Antibody Fv design against the Pseudoalteromonas BrnT toxin

A proline in an N-terminal loop, just after a pair of aspartates, marked the site on the target, a BrnT family toxin from an unclassified Pseudoalteromonas. All structures here were computed, and the outcomes were scores of their interfaces, not measurements.

Target sequence: MEFEWDDPLRQERRDIRNNYGEPRYQTIGKGPVGILFVVYTVRVYELGKPINRLISVRRANKKEILQYESRTFARGLQNER

Starting Fv: VH: QVQLKQSGAELMKPGASVKISCKATGYTFTSYRMEWVKQRPGHGLEWIGEIYPKSGYTNYNEKFKGKATLTADTSSNTAYMQLSSLTSEDSAVYYCARGRNSPSLFVGPTSFDFWGQGTSVTVSS VL: DIQLTQSPASLSASVGETVTITCRASGNIDYRLAWYQQKQGKSPQLLVYNAAVLEDGVPSRFSGSGSGTQYSLKINSLQPEDFGNYYCQHWDNYTVTFGGGTKLELK

The predicted pose of the binder on its target:
Amino acid sequence: MEFEWDDPLRQERRDIRNNYGEPRYQTIGKGPVGILFVVYTVRVYELGKPINRLISVRRANKKEILQYESRTFARGLQNER
Amino acid sequence: QVQLKQSGAELMKPGASVKISCKATGYTFTSYRMEWVKQRPGHGLEWIGEIYPKSGYTNYNEKFKGKATLTADTSSNTAYMQLSSLTSEDSAVYYCARGRNSPSLFVGPTSFDFWGQGTSVTVSS
Amino acid sequence: DIQLTQSPASLSASVGETVTITCRASGNIDYRLAWYQQKQGKSPQLLVYNAAVLEDGVPSRFSGSGSGTQYSLKINSLQPEDFGNYYCQHWDNYTVTFGGGTKLELK
Repeated sequence: MEFEWDDPLRQERRDIRNNYGEPRYQTIGKGPVGILFVVYTVRVYELGKPINRLISVRRANKKEILQYESRTFARGLQNER
Repeated sequence: QVQLKQSGAELMKPGASVKISCKATGYTFTSYRMEWVKQRPGHGLEWIGEIYPKSGYTNYNEKFKGKATLTADTSSNTAYMQLSSLTSEDSAVYYCARGRNSPSLFVGPTSFDFWGQGTSVTVSS
Repeated sequence: DIQLTQSPASLSASVGETVTITCRASGNIDYRLAWYQQKQGKSPQLLVYNAAVLEDGVPSRFSGSGSGTQYSLKINSLQPEDFGNYYCQHWDNYTVTFGGGTKLELK
């Protein structure tokens, strides 16, 4: 499944509920078969440039699709802490 | 080739409304967000909000909710910002800018890669 | 909300010098930072995105670096055309924040 990283309506939130030993992000955006939910982290390799590293990819569930469409995916996480 | 051409300077009275245009050429207008930025002398850059022209979705800085209204006309590839109930605090240069998401493999939220030339709005007393 | 603090607020330097401008975030922003140059009387122009990636057409004497809460823009071998204002920018959760700016003046 090819996730559209450049989807202009892509939204993301930091996953802060667990100690993963590295920052993890949840992102939601378009894919070939609808809206996808992706978990990724950022790795810094040679030359100091950051690179996204995929952890998991799945289809978004109904609640997540509604959050994508209403552009509310990240706002709950920021307010709830 | 990407160009954002803004409408000309405006001299306005307090309490009036003004509508600034931003015409896009050289790219697919509906594929990118349009961002709006305020700059007063000595105050730096201040983000107003954004619009995604394909859907009409808008997102505003809370400070500008009720002040700014963003619209887009996909038939003319033109974005608009209306400022209402003008006061002297609204005197500034206003920019439109194209918002870009990162390509795959880069951590890449929006960066503003092309900017309009700016529109000066002066609100007289 | 994340606050960005740029330092120094202003800076004077000679042609050929190397200068560094810093942007400190009030919380971890994980490379979600861009740098812009604004010459007097002109629109801002993107220099660096993703903290360290140089925009096409920007001279290689510019470079960005940093991680976490601390980021820098470095200008090697300063040229007369480099003076003006420099701004860092962060975004999260649909909010865009600019730093207060750094004015770079040539001696």

Numbering is sequential along each chain, not by an antibody scheme. Each round mutated the parent, the best design up to that point.

Round 1 combined heavy-chain Arg33Gln + Pro103Thr + Val107Leu. Arg33 had hydrogen-bonded to the backbone of target Pro8 while lying near the like charge of target Arg71. Val107 had rested on target Asn52, and Pro103 had no stable contact. Predicted binding was reduced. The variant could not be placed reliably, perhaps because glutamine lacked arginine's reach.

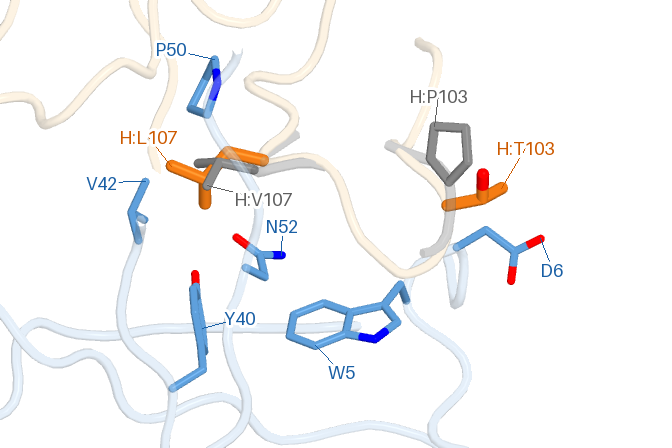
Heavy-chain Val107Leu and Pro103Thr near target Trp5, Tyr40 and Asn52, with old side chains gray, new ones orange and target residues blue. Throughout, dashed lines are the polar contacts of just the one model drawn; the text goes by what most predictions agree on, which may be fewer bonds.

Round 2 tried heavy-chain Ser104Trp + Leu105Ser with light-chain Tyr94Phe. Ser104 had grazed target Trp5, and Leu105 had paired backbones with target Asn52. Tyr94 had hydrogen-bonded to target Gln11 and lain against target Arg71, Ala74 and Arg75. The variant was predicted to bind worse. Its position was uncertain, and no single mutation could be blamed.

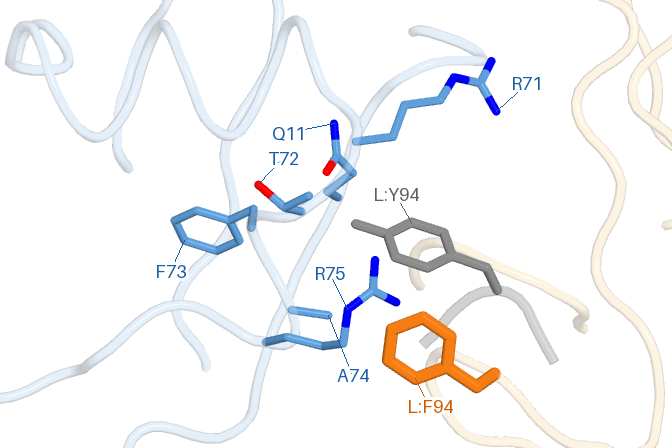
Light-chain Tyr94Phe beside target Gln11, Arg71, Ala74 and Arg75.

Round 3 made heavy-chain Tyr57Trp + Val107Thr and light-chain Arg32Tyr. Tyr57 had packed and hydrogen-bonded against target Arg71, and Val107 had touched target Asn52. Arg32 had formed a salt bridge with target Glu12, packed on target Tyr25 and hydrogen-bonded to target Tyr40. Predicted affinity was much lower, and no dependable pose emerged. Tyrosine has no positive charge to offer Glu12, a plausible part of the cost.

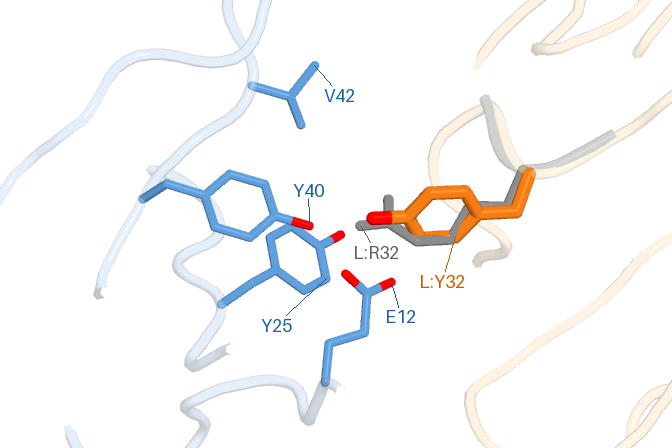
Light-chain Arg32Tyr, overlaid on the parent's pose, with target Glu12, Tyr25 and Tyr40.

Round 4 introduced heavy-chain Arg33Leu + Tyr52Lys and light-chain Tyr94Arg. Arg33 had bonded to the backbone of target Pro8, Tyr52 had covered target Pro8 and Leu9, and Tyr94 had lain along target Arg71 and Arg75. The result was far inferior by the score, with no settled placement. Putting cations against a nonpolar patch and beside arginines may have been unfavorable.

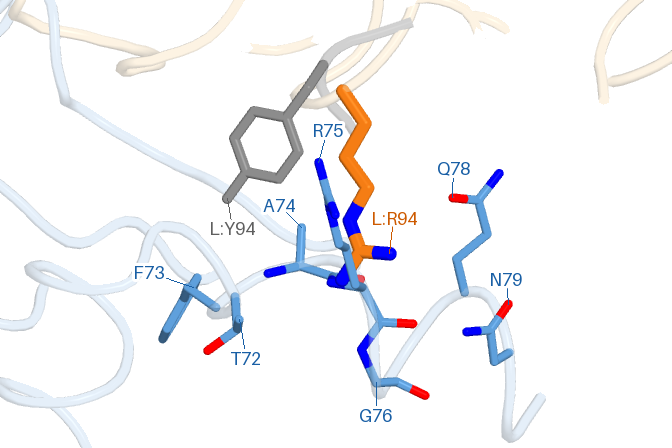
Light-chain Tyr94Arg, overlaid on the parent's pose, near target Phe73, Ala74 and Arg75.

Round 5 paired heavy-chain Lys54Asp with light-chain Asn28Glu. Lys54 had sat near the like charge of target Lys30, and Asn28 had brushed target Arg14. Predicted binding was sharply reduced, and the pose became unreliable. The contacts did not explain this, since both acids looked complementary to their neighbors.

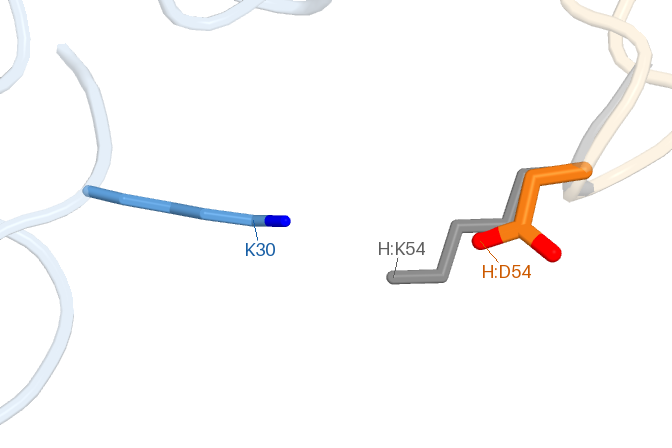
Heavy-chain Lys54Asp, overlaid on the parent's pose, with target Lys30.

Round 6 tested heavy-chain Ser102Asp with light-chain Tyr31Asp + Tyr94Asn. Ser102 had lightly touched target Trp5 and Asp6, Tyr31 had covered target Val42, Val44 and Pro50, and Tyr94 had met target Gln11 and Arg71. The combination was expected to hurt. No firm pose was found, possibly because small polar groups replaced broad rings and an acid approached Asp6.

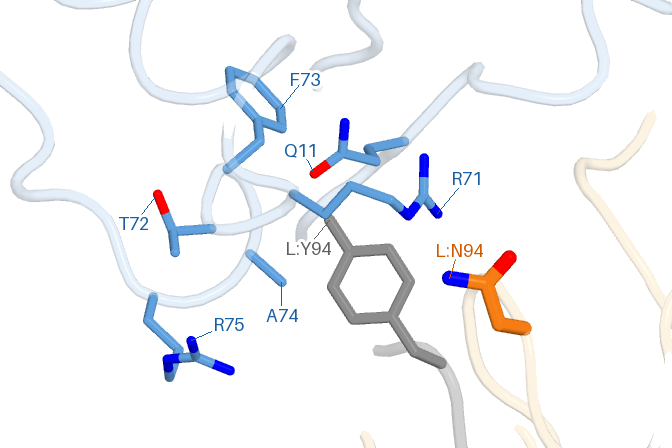
Light-chain Tyr94Asn among target Gln11, Arg71, Ala74 and Arg75.

Round 7 brought heavy-chain Ser31Trp and light-chain Asn93Ser + Tyr94Ser. Ser31 had skimmed target Pro8, while Asn93 and Tyr94 had both leaned on target Ala74. Predicted affinity was lower, and the binding geometry was unresolved. The smaller serines may have given up useful packing.

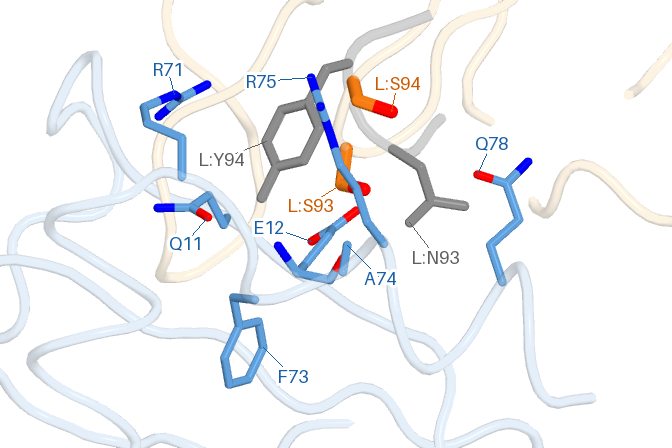
Light-chain Tyr94Ser and Asn93Ser, overlaid on the parent's pose, near target Gln11, Arg71 and Ala74.

Round 8 combined heavy-chain Tyr57Val + Asn101Lys with light-chain Tyr94Phe. Tyr57 and Tyr94 had hydrogen-bonded to target Arg71 and Gln11, respectively. Asn101 had packed on target Asp6 and bonded to the backbone of target Asp7. Predicted binding was improved, and this variant became the parent. In a shifted pose, Val57 met target Pro8, Lys101 grazed target Asp6, and Phe94 packed on target Leu9, Gln11 and Arg71. Heavy-chain Asn59 and the backbone of heavy-chain Thr58 now hydrogen-bonded to Arg71. Heavy-chain Tyr52 left Leu9, but the like-charge pairings of heavy-chain Arg33 and Lys54 also disappeared. Since Tyr94Phe had featured in round 2 as well, the gain probably depended on the combination and its new pose.

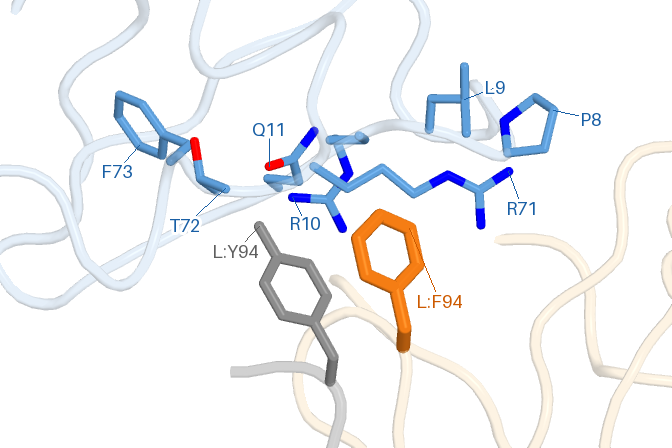
Light-chain Tyr94Phe with target Leu9, Gln11 and Arg71.

Round 9 applied heavy-chain Lys101Asn and light-chain Glu55Tyr + Phe94Tyr. Lys101 had only brushed target Asp6, Glu55 had no lasting contact, and Phe94 had rested on target Leu9, Gln11 and Arg71. The variant was inferior by the score. The pose moved again, restoring the original contacts of Asn101 and Tyr94, with added bonds from Tyr94 to the target backbone. Tyr55 made no stable contact. However, heavy-chain Val57, Thr58 and Asn59 lost their partners, and heavy-chain Lys54 again neared target Lys30. These changes apparently outweighed the new hydrogen bonds.

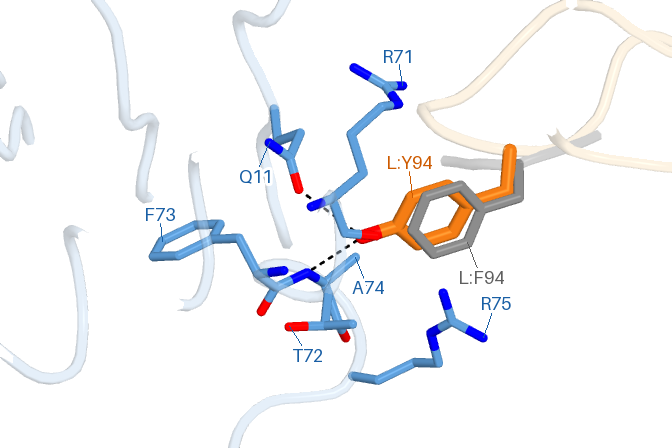
Light-chain Phe94Tyr, with the parent overlaid on the new pose, beside target Gln11, Arg71, Phe73 and Ala74.

Round 10 made light-chain Ile29Leu + Asn93Ser. Ile29 had no regular target contact, while Asn93 had packed on target Gln11 and bonded to the backbone of target Glu12. This design was predicted to bind worse. Ser93 kept the same interactions and Leu29 gained none, so the contacts left the decline unexplained.

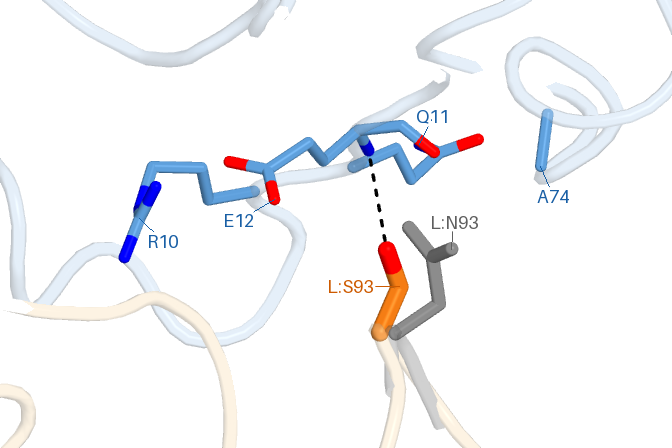
Light-chain Asn93Ser next to target Gln11 and Glu12.

Round 11 tried heavy-chain Arg33Asn with light-chain Ala52Lys + Phe94Leu. Arg33 and Ala52 had made glancing contact with target Asp6 and Gly48, respectively, and Phe94 had packed on target Leu9, Gln11 and Arg71. Predicted affinity fell steeply, with no trustworthy pose. Leucine may have been a poor substitute for the flat ring, though the other mutations could also have contributed.

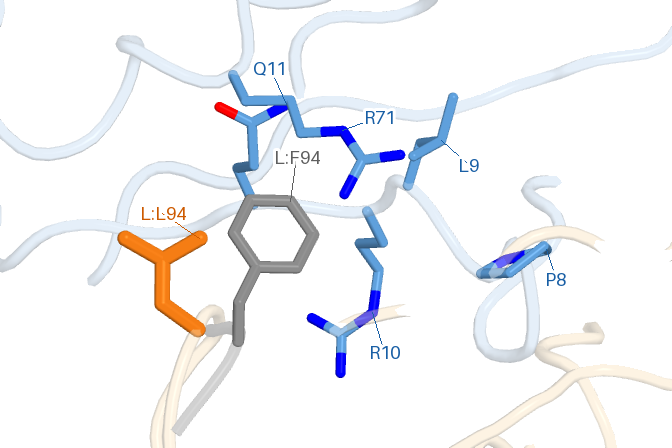
Light-chain Phe94Leu, overlaid on the parent's pose, near target Leu9, Gln11 and Arg71.

Round 12 joined heavy-chain Asn59Ser to light-chain Ile29Tyr + Phe94Leu. Asn59 had hydrogen-bonded to target Arg71, which Phe94 also touched, and Ile29 had no steady partner. The variant was predicted to bind far worse and could not be positioned with confidence. Shortening both side chains around Arg71 may have loosened that end of the interface.

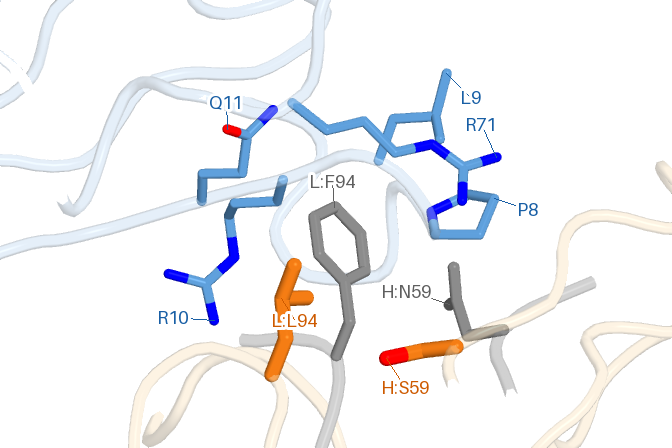
Light-chain Phe94Leu and heavy-chain Asn59Ser around target Leu9, Gln11 and Arg71.

Round 13 tested heavy-chain Ser104Arg with light-chain Arg32Lys + Asp92Glu. Arg32 had held the salt bridge to target Glu12 and the hydrogen bond to target Tyr40. Neither Ser104 nor Asp92 had consistently reached the target. The variant was superior by the score and replaced the parent. Lys32 kept arginine's interactions and packed on target Tyr25, Arg104 grazed target Glu2, and Glu92 had no stable contact. Retaining the charge while adding packing may have helped, though no mutation was tested alone.

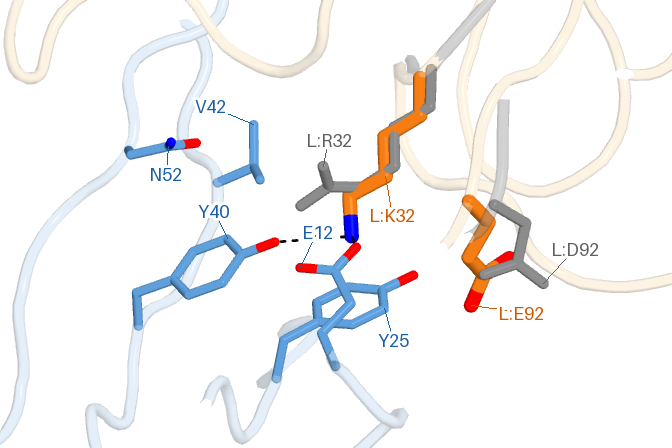
Light-chain Arg32Lys and Asp92Glu near target Glu12, Tyr25 and Tyr40.

Round 14 made heavy-chain Ser55Tyr + Pro103Met. Ser55 had just reached target Pro8, and Pro103 had no persistent contact. Predicted affinity was higher, and both mutations were carried forward. Tyr55 packed on Pro8, while Met103 brushed target Trp5 and Asn52. Heavy-chain Arg33 gained a salt bridge and a bond to the backbone of target Asp6, to which heavy-chain Tyr52 also hydrogen-bonded. Aromatic rings pack well against proline, and the pair may have seated the target loop more snugly.

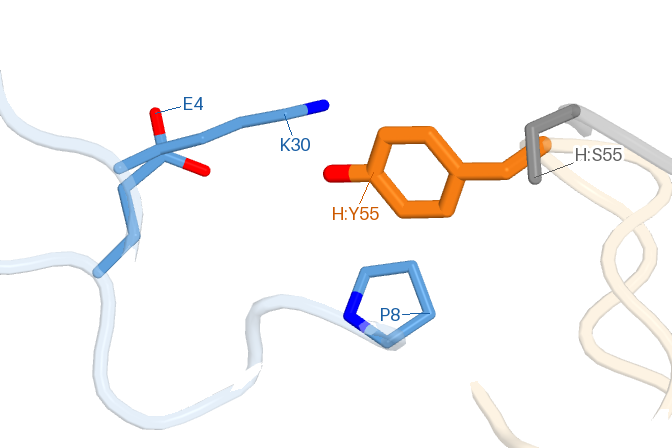
Heavy-chain Ser55Tyr with target Glu4, Pro8 and Lys30.

Round 15 combined heavy-chain Arg33Tyr + Tyr55Ser + Phe106Tyr. Arg33 had gripped target Asp6, Tyr55 had covered target Pro8, and Phe106 had skimmed target Pro50 and Asn52. Predicted binding was greatly reduced. Tyr33 packed on Pro8 and bonded to its backbone, Ser55 lost contact, and Tyr106 only grazed target Lys49, Pro50 and Ile51. Heavy-chain Tyr52 also let go of Asp6, and heavy-chain Val57 of Pro8. Dismantling the network around this loop was the likely cost.

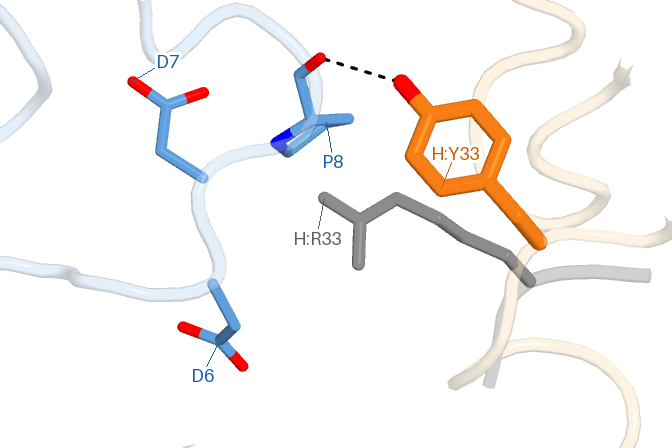
Heavy-chain Arg33Tyr beside target Asp6, Asp7 and Pro8.

The best design came from round 14 and carried heavy-chain Ser55Tyr + Tyr57Val + Asn101Lys + Pro103Met + Ser104Arg and light-chain Arg32Lys + Asp92Glu + Tyr94Phe. It was predicted to bind far better than the start, with moderate confidence in its interface.

Final Fv: VH: QVQLKQSGAELMKPGASVKISCKATGYTFTSYRMEWVKQRPGHGLEWIGEIYPKYGVTNYNEKFKGKATLTADTSSNTAYMQLSSLTSEDSAVYYCARGRKSMRLFVGPTSFDFWGQGTSVTVSS VL: DIQLTQSPASLSASVGETVTITCRASGNIDYKLAWYQQKQGKSPQLLVYNAAVLEDGVPSRFSGSGSGTQYSLKINSLQPEDFGNYYCQHWENFTVTFGGGTKLELK

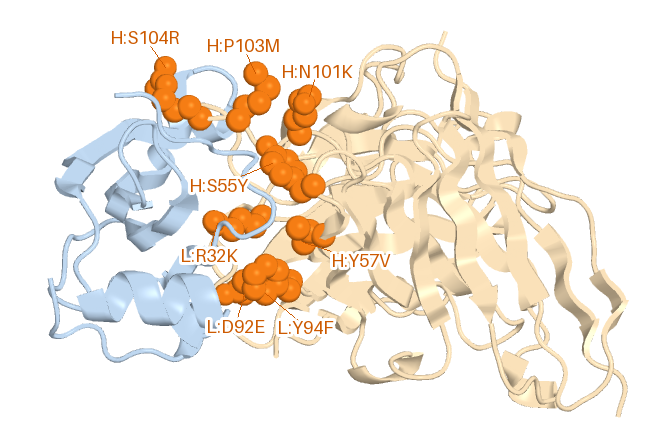
The final complex, with the target pale blue, the binder pale orange and side chains that differ from the start as orange spheres.

The predictions favored cations at heavy-chain 33 and 101, both finally salt-bridged to target Asp6, and packing around target Pro8 from heavy-chain Tyr52, Tyr55 and Val57. Target Arg71 suited hydrogen bonds from heavy-chain Asn59 and the Thr58 backbone, with light-chain Phe94 packed alongside. Heavy-chain Arg104, Leu105 and Val107 held the region around target Trp5 and Asn52 through packing and backbone bonds. The light chain supplied a cation at 32 for target Glu12, Asp30 for target Arg14 and Tyr25, and the Tyr31 ring for target Val42, Val44 and Pro50. The predictions disfavored replacing heavy-chain Arg33, neutralizing light-chain 32 or removing the ring at light-chain 94, although each of these changes was only seen alongside other mutations.